A helix-borne phenylalanine, in the company of other aromatic side chains, marks this site on a nuclear transport factor 2 family protein from Streptomyces.

The target sequence is: MSSASSSRNLQIVESLYHAYAEADLDSFYKDLSPDLTWIECDGFPTPGVFRNKEEVTDNVFAVLQRDWSHWQYELDHLIDAGDSVVAIGSYRGTHGRTAKSFSARAAHVWHLADGKIIRFEQFADTHPIQSATVA

The starting design, a helical minibinder of 91 residues, is: DDEEEDEEFAQANIKKWLKAIRRAFKKKGLGADDENFDEERVFERFREKVEEKGATSPEEYQEAAFEVIKEFAKENGLTMSDVLAMLGFPF

Here is the predicted structure of the unmutated complex.
């Protein structure tokens, strides 16, 4: 039994995290569908539903860069769930104004169709993150 | 006072973003010198926007700063993606 199909979606998501690690936004966006649904969970600094890479750039990445002096997602491992890939990891960061640091467990759920990412769902332990924003 | 500290923090953020914008501008080959980068005007526009909005909270100062930075990047032919490539993008 070949694992090529499960390997394909897993490889796409692996490449996305490699692009993140290299700060290569073009490669990070390479396999995103033009009809993307990107969900940032309630309680995160950038909550909402965004529909394309421009909205994600402007409303998530740029806002986090504005408000946090350090912000890093640390990937633990990926779970191959067929048409989905789940990333298990942690956020770590330091708020720019308060100088408070946090660590928070997080999961990312990537949904794929035809080799393109059509949906991203983020789940995070938002209490430590929110606590870091309060002086 | 608290409003002065919030304004100074926002100005420090403007400096960080301007440094990134300058690097993005040079990388795209849009200018070999600093003549097109009137950074003093950016701080003037920030102060004007703070006054126009009646900004009093830390969030309002940061919003004013961010609006000015986005305007300045656009005026120089840069997208936010271009600028974030210089800073790394938080995810």

All structures and changes in binding described here are predictions, not measurements. Substitutions are always in the binder, and each step is compared with the current lead, initially the starting design.

The first step is p.Phe9Asp + p.Phe91Leu. Phe9, in helix 1, rests on target Gly96 and Arg97. The C-terminal Phe91 meets the phenylalanine just mentioned, target Phe61, in a pocket also lined by Tyr17, Tyr20, Phe28, Trp38, His108, Trp110 and Phe120. Predicted binding is reduced. Asp9 finds no lasting partner, while Leu91 stays in the pocket, gaining target Tyr73 but losing Trp110 and Phe120. The loss of either ring could be responsible.

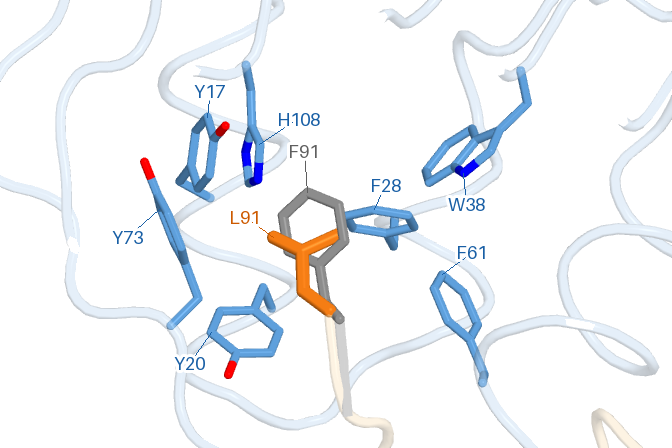
The p.Phe91Leu substitution, with the old side chain in gray, the new in orange, and target residues including Tyr20, Trp38 and Phe61 in blue. Throughout, dashed lines are the polar contacts of just the one model drawn; the description keeps to bonds found in a majority of the models.

Next comes p.Leu84Arg + p.Gly88Lys + p.Phe89Leu. Leu84, in helix 4, lies against target Phe61, Ala62 and Gln65. In the binder's terminal loop, Gly88 grazes target Ala23 and Gln65, and Phe89 nestles among target Tyr20, Ala23, Leu25, Phe28 and Phe61. The calculation strongly disfavors the combination. No reliable binding geometry emerges, so I can only suspect that long, charged side chains and a lost ring suit this largely nonpolar surface poorly.

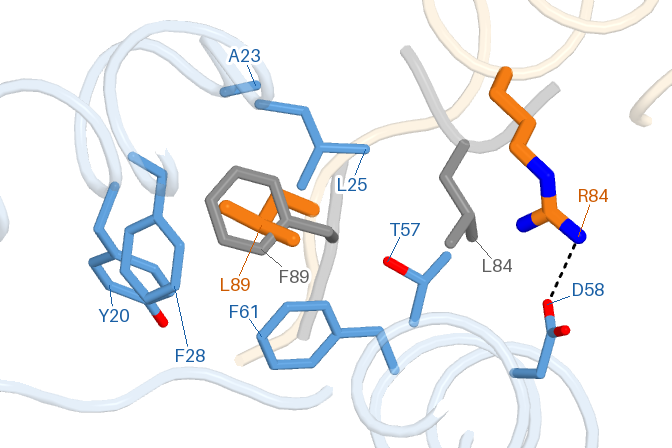
The p.Phe89Leu and p.Leu84Arg substitutions, with target residues including Tyr20, Leu25 and Phe61.

With p.Phe66Ser, helix 3 gives up a ring that covers target Ala62 and Arg66. Predicted binding is essentially unchanged. Ser66 hydrogen-bonds to target Arg66, and binder Lys70 forms a salt bridge with target Asp58, although binder Trp17 loses touch with that arginine. Polar contacts seem to compensate for the lost packing. The starting design remains the current lead.

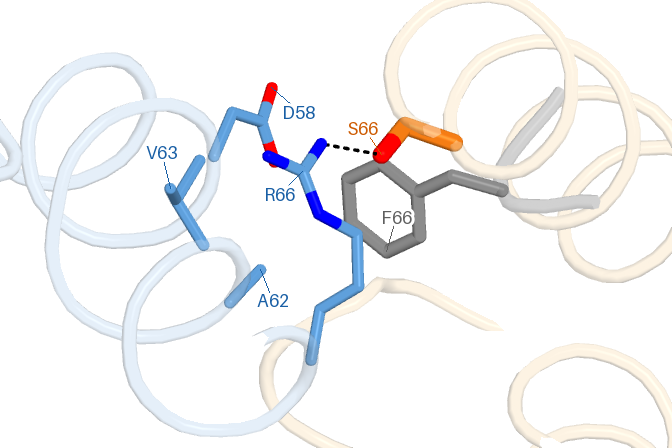
The p.Phe66Ser substitution beside target Asp58, Ala62, Val63 and Arg66.

The step p.Met80Leu alters a helix 4 methionine that only brushes target Thr57, Asp58 and Ala62. It is predicted to be neutral and is not kept. Leu80 settles against target Asp58, while the contact between binder Trp17 and target Arg66 lapses. A hydrocarbon laid against an aspartate probably has little to offer.

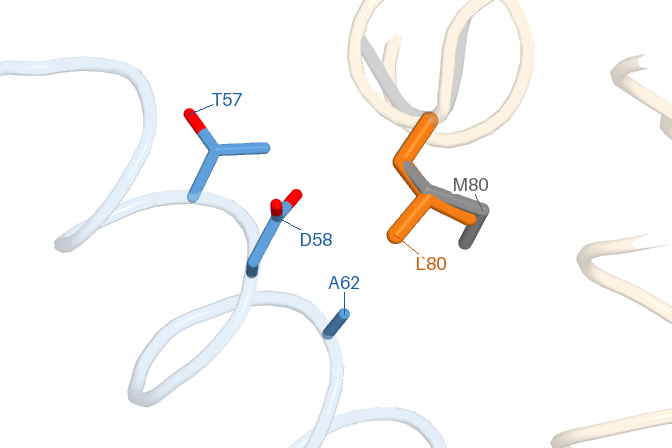
The p.Met80Leu substitution near target Thr57, Asp58 and Ala62.

In p.Phe66Leu + p.Phe89Tyr + p.Pro90Lys, the rings over target Ala62 and beside target Ala23 change together with a loop proline that contacts target Phe61, Leu64, Gln65 and Trp71. By the score, this is level with the current lead, which stays. Leu66 and Tyr89 preserve their predecessors' packing, and Tyr89 adds a hydrogen bond to the backbone of target Tyr20. Lys90 loses target Phe61 but hydrogen-bonds to target Gln65 and the Trp68 backbone. The new bonds may only repay the cost of taking polar groups out of water, or opposing effects may cancel.

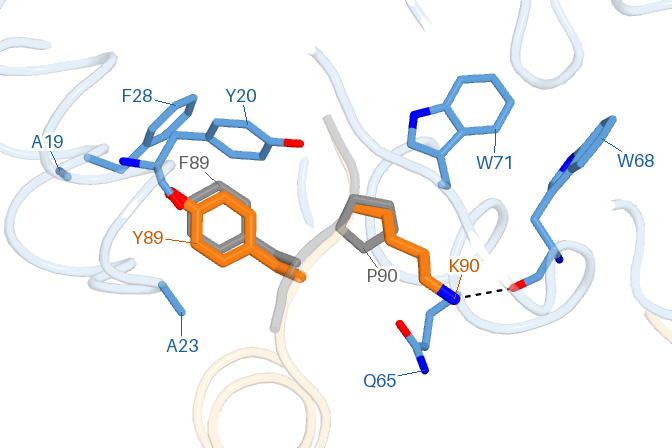
The p.Phe89Tyr and p.Pro90Lys substitutions, with target residues including Tyr20, Gln65, Trp68 and Trp71.

Then p.Phe91Pro changes just the residue that occupies the aromatic pocket and bonds through its backbone to target Tyr91. The modelled interaction gets weaker. Pro91 merely skims target Tyr20, and binder Phe89 trades target Tyr20, Ala23 and Leu25 for Leu64 and Gln65. I infer that the terminal phenylalanine both fills the pocket and helps position the loop, which a small, constrained proline does poorly.

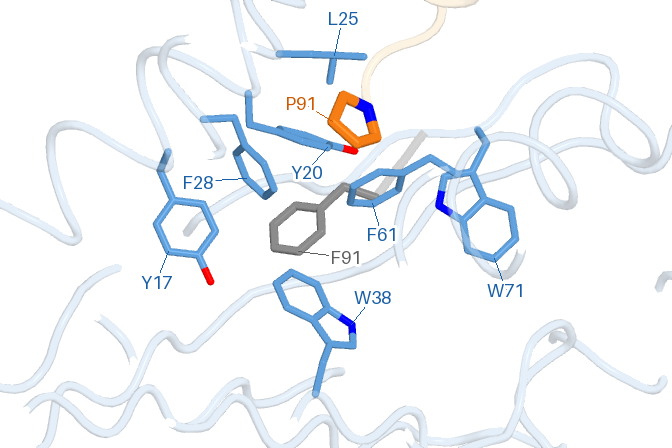
The p.Phe91Pro substitution, with target residues including Tyr17, Tyr20, Trp38 and Phe61.

In helix 4, p.Leu87Phe enlarges a side chain that leans on target Gln65. The calculation shows no real preference, so leucine stays. Phe87 leans on the same glutamine, whose backbone loses its hydrogen bond from binder Lys16. The extra bulk apparently finds nothing more to cover.

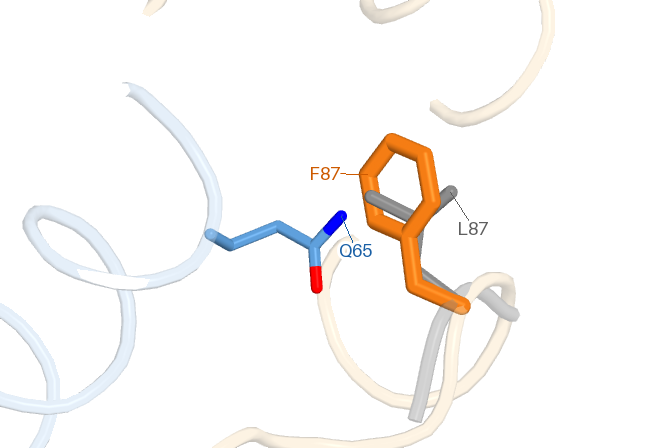
The p.Leu87Phe substitution next to target Gln65.

The following step is p.Lys16Gln + p.Met80Leu + p.Pro90Ile. Lys16, in helix 1, supplies that bond to target Gln65, Met80 lies loosely by target Asp58, and Pro90 touches target Phe61, Leu64, Gln65 and Trp71. The set is predicted to be deleterious. Gln16 drops the hydrogen bond, Leu80 again meets target Asp58, and Ile90 loses target Phe61. Since p.Met80Leu alone is neutral, suspicion falls on the other two, though both lost contacts also disappear in neutral steps.

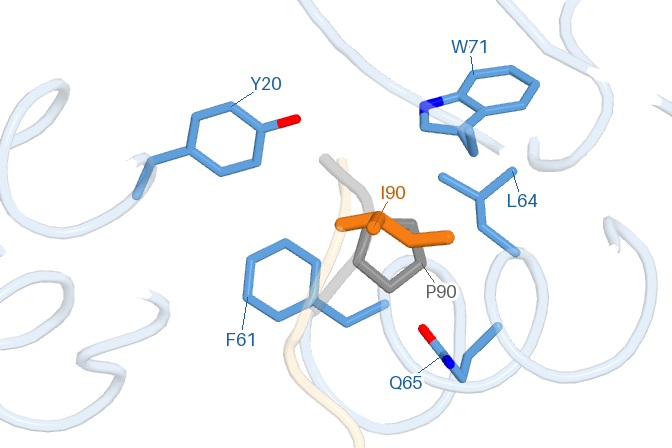
The p.Pro90Ile substitution amid target Tyr20, Phe61, Leu64, Gln65 and Trp71.

Now take p.Trp17Gln + p.Gln62Lys + p.Phe89Met. Trp17, in helix 1, spans target Ala62, Gln65 and Arg66; Gln62, in helix 3, just reaches target Arg66 and Asp67; and Phe89 covers the patch around target Leu25. The result is far inferior by the score. The binder cannot be placed with any certainty. Removing two broad aromatic surfaces is a plausible cause, as is putting lysine near an arginine, but their effects cannot be separated.

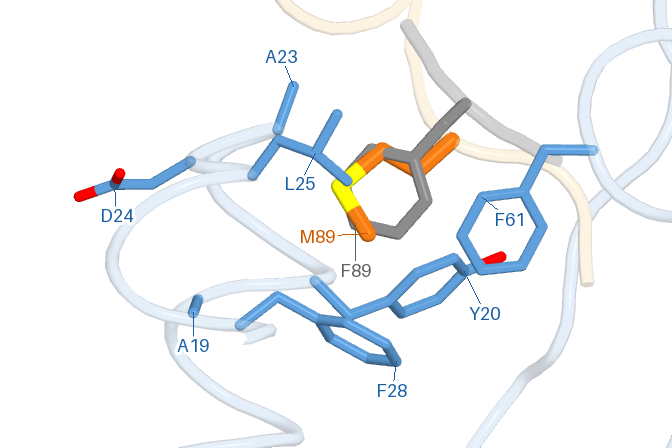
The p.Phe89Met substitution, with target residues including Tyr20, Ala23, Leu25 and Phe28.

On its own, p.Leu84Ser replaces the leucine seated on target Phe61, Ala62 and Gln65. Predicted binding is sharply reduced, and the model offers no dependable arrangement of the complex. Here the effect belongs to one position. Leu84 probably anchors helix 4 through hydrophobic contact that a small hydroxyl side chain cannot supply, a reading that also fits the earlier combination containing Arg84.

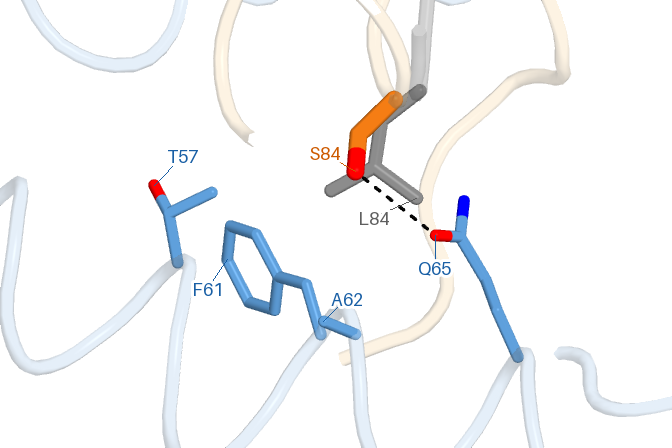
The p.Leu84Ser substitution, with target Thr57, Phe61, Ala62 and Gln65.

The step p.Phe9Tyr + p.Glu59Asp + p.Phe66Tyr adds hydroxyls to the ring on target Gly96 and Arg97 and the ring on target Ala62 and Arg66. It also shortens a helix 3 glutamate with no persistent target contact. The calculation favors it, and it becomes the current lead. Both tyrosines keep their packing and hydrogen-bond to the target backbone, Tyr9 at Gly96 and Tyr66 at Asp58. Asp59 stays unengaged, and binder Asn13 loses its bond to the backbone of target Arg66. Adding hydrogen bonds without sacrificing packing is the likely benefit, though no single substitution can claim it.

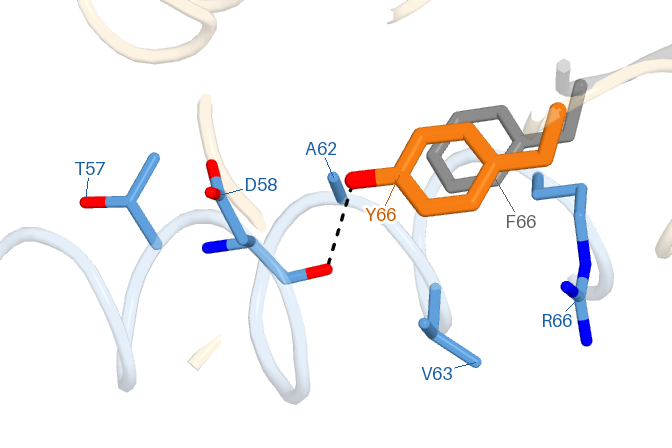
The p.Phe66Tyr substitution, with target residues including Asp58, Ala62 and Arg66.

On this background, p.Phe91Val replaces the pocket phenylalanine, whose backbone now bonds to target Trp71 and Tyr91. The variant is inferior by the score. Val91 packs against only target Tyr20 and Phe61, its backbone bonding to that tyrosine instead, and binder Phe89 loses target Phe28. Like leucine and proline, valine seems too small to reach the whole aromatic lining.

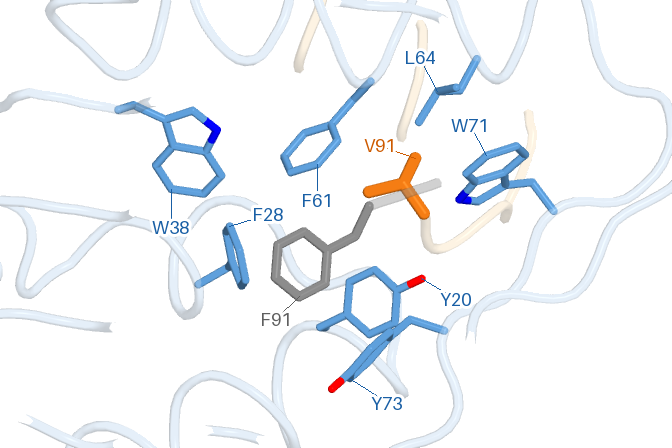
The p.Phe91Val substitution, with target residues including Tyr20, Phe28, Phe61 and Trp71.

Back in helix 1, p.Asn13Gln lengthens a side chain that now makes only glancing contact with target Arg66. The modelled interaction is about as strong as before, and the substitution is dropped. Gln13 restores the hydrogen bond to that arginine's backbone, which suggests that the bond is worth little overall.

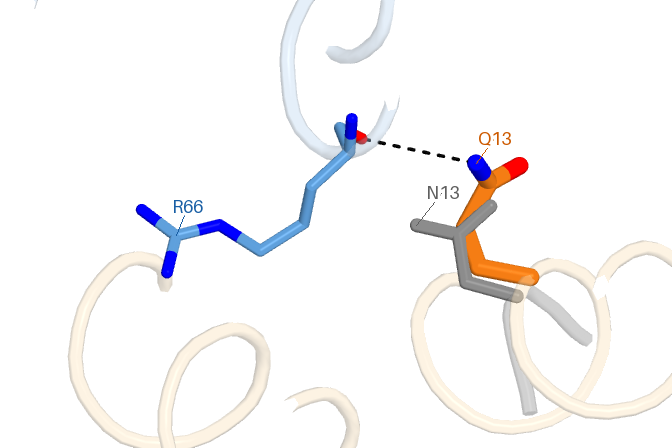
The p.Asn13Gln substitution beside target Arg66.

In p.Glu63Phe + p.Ser81Ala, the helix 3 glutamate scarcely meets target Arg66, while the helix 4 serine hydrogen-bonds to target Thr57. The pair is disfavored by the calculation. Phe63 engages the arginine no better, and Ala81 only grazes target Leu25 and Thr57, although binder Asn13 regains its bond to the target backbone. The cost may come from the missing hydroxyl, from a hydrophobic ring left without a partner, or from both.

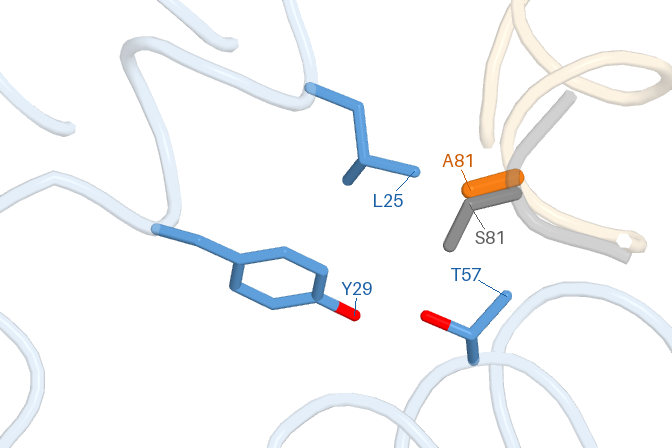
The p.Ser81Ala substitution near target Leu25, Tyr29 and Thr57.

Both parts of p.Ala85Lys + p.Leu87Ile lie in helix 4. Ala85 has no stable target partner, and Leu87 meets target Gln65 through its side chain and a backbone hydrogen bond. Predicted binding is improved, and both substitutions join the current lead. Lys85 forms a salt bridge with target Asp26, and Ile87 keeps the packing without the hydrogen bond. The backbone bond from binder Phe91 to target Tyr91 also goes. The new charge pair is the most plausible explanation, but it is not tested alone.

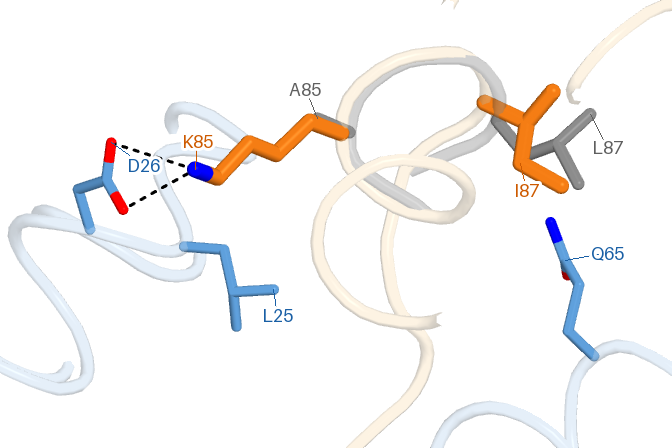
The p.Leu87Ile and p.Ala85Lys substitutions, with target Leu25, Asp26 and Gln65.

With p.Asn13Gly, helix 1 sheds the side chain that skirts target Arg66. This is predicted to be beneficial and is carried forward. Gly13 makes no sustained target contact, but binder Gln62 gains a hydrogen bond to target Asp67. The local contacts do not explain the gain, and glycine usually destabilizes a helix; perhaps the freed space lets neighboring residues settle better.

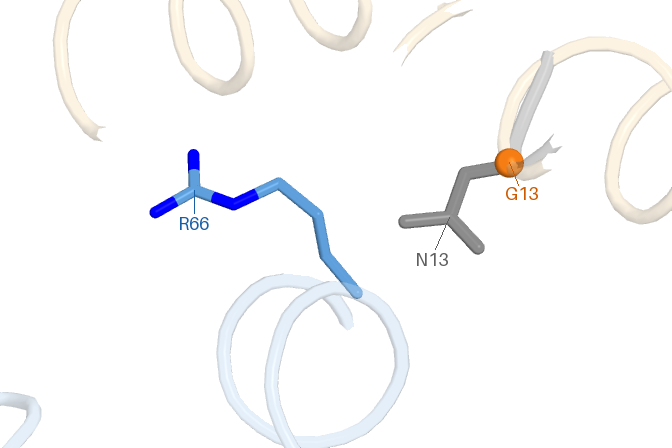
The p.Asn13Gly substitution beside target Arg66.

The best design overall thus carries p.Phe9Tyr + p.Asn13Gly + p.Glu59Asp + p.Phe66Tyr + p.Ala85Lys + p.Leu87Ile. It is far superior to the start by the score, and its interface is modelled with confidence.

Its sequence is: DDEEEDEEYAQAGIKKWLKAIRRAFKKKGLGADDENFDEERVFERFREKVEEKGATSPDEYQEAAYEVIKEFAKENGLTMSDVLKMIGFPF

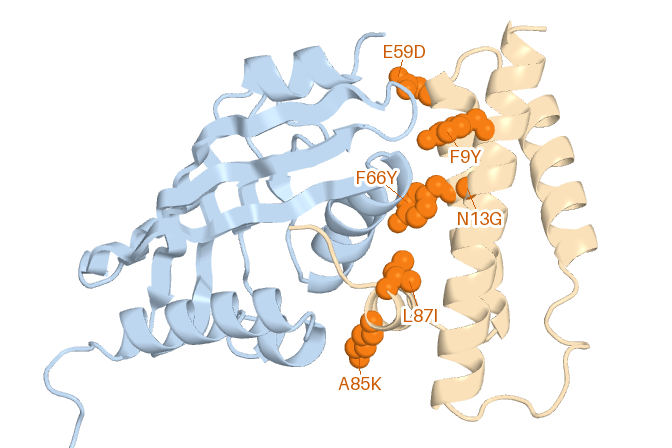
The whole final complex, with the target in pale blue, the binder in pale orange and the side chains that differ from the start as orange spheres.

For this target, the predictions favor a binder built around hydrophobic anchors: Phe91 filling the aromatic pocket and Leu84 lying against target Phe61. Binder Trp17, Phe89 and Pro90 extend that surface and are sensible to retain, although they change only in combinations, and Tyr89 with Lys90 appears tolerated.

Around these anchors, the favored combinations place tyrosines at binder positions 9 and 66, where they bond to the target backbone, and lysine at 85, opposite target Asp26. Glycine is preferred at 13, while 80 and 87 accept the other hydrophobic side chains tried. The predictions argue against shrinking residue 91 or making 84 polar and, less certainly, against removing the rings at 17 and 89 or the hydroxyl at 81. An added hydrogen bond is not enough in itself to improve predicted binding.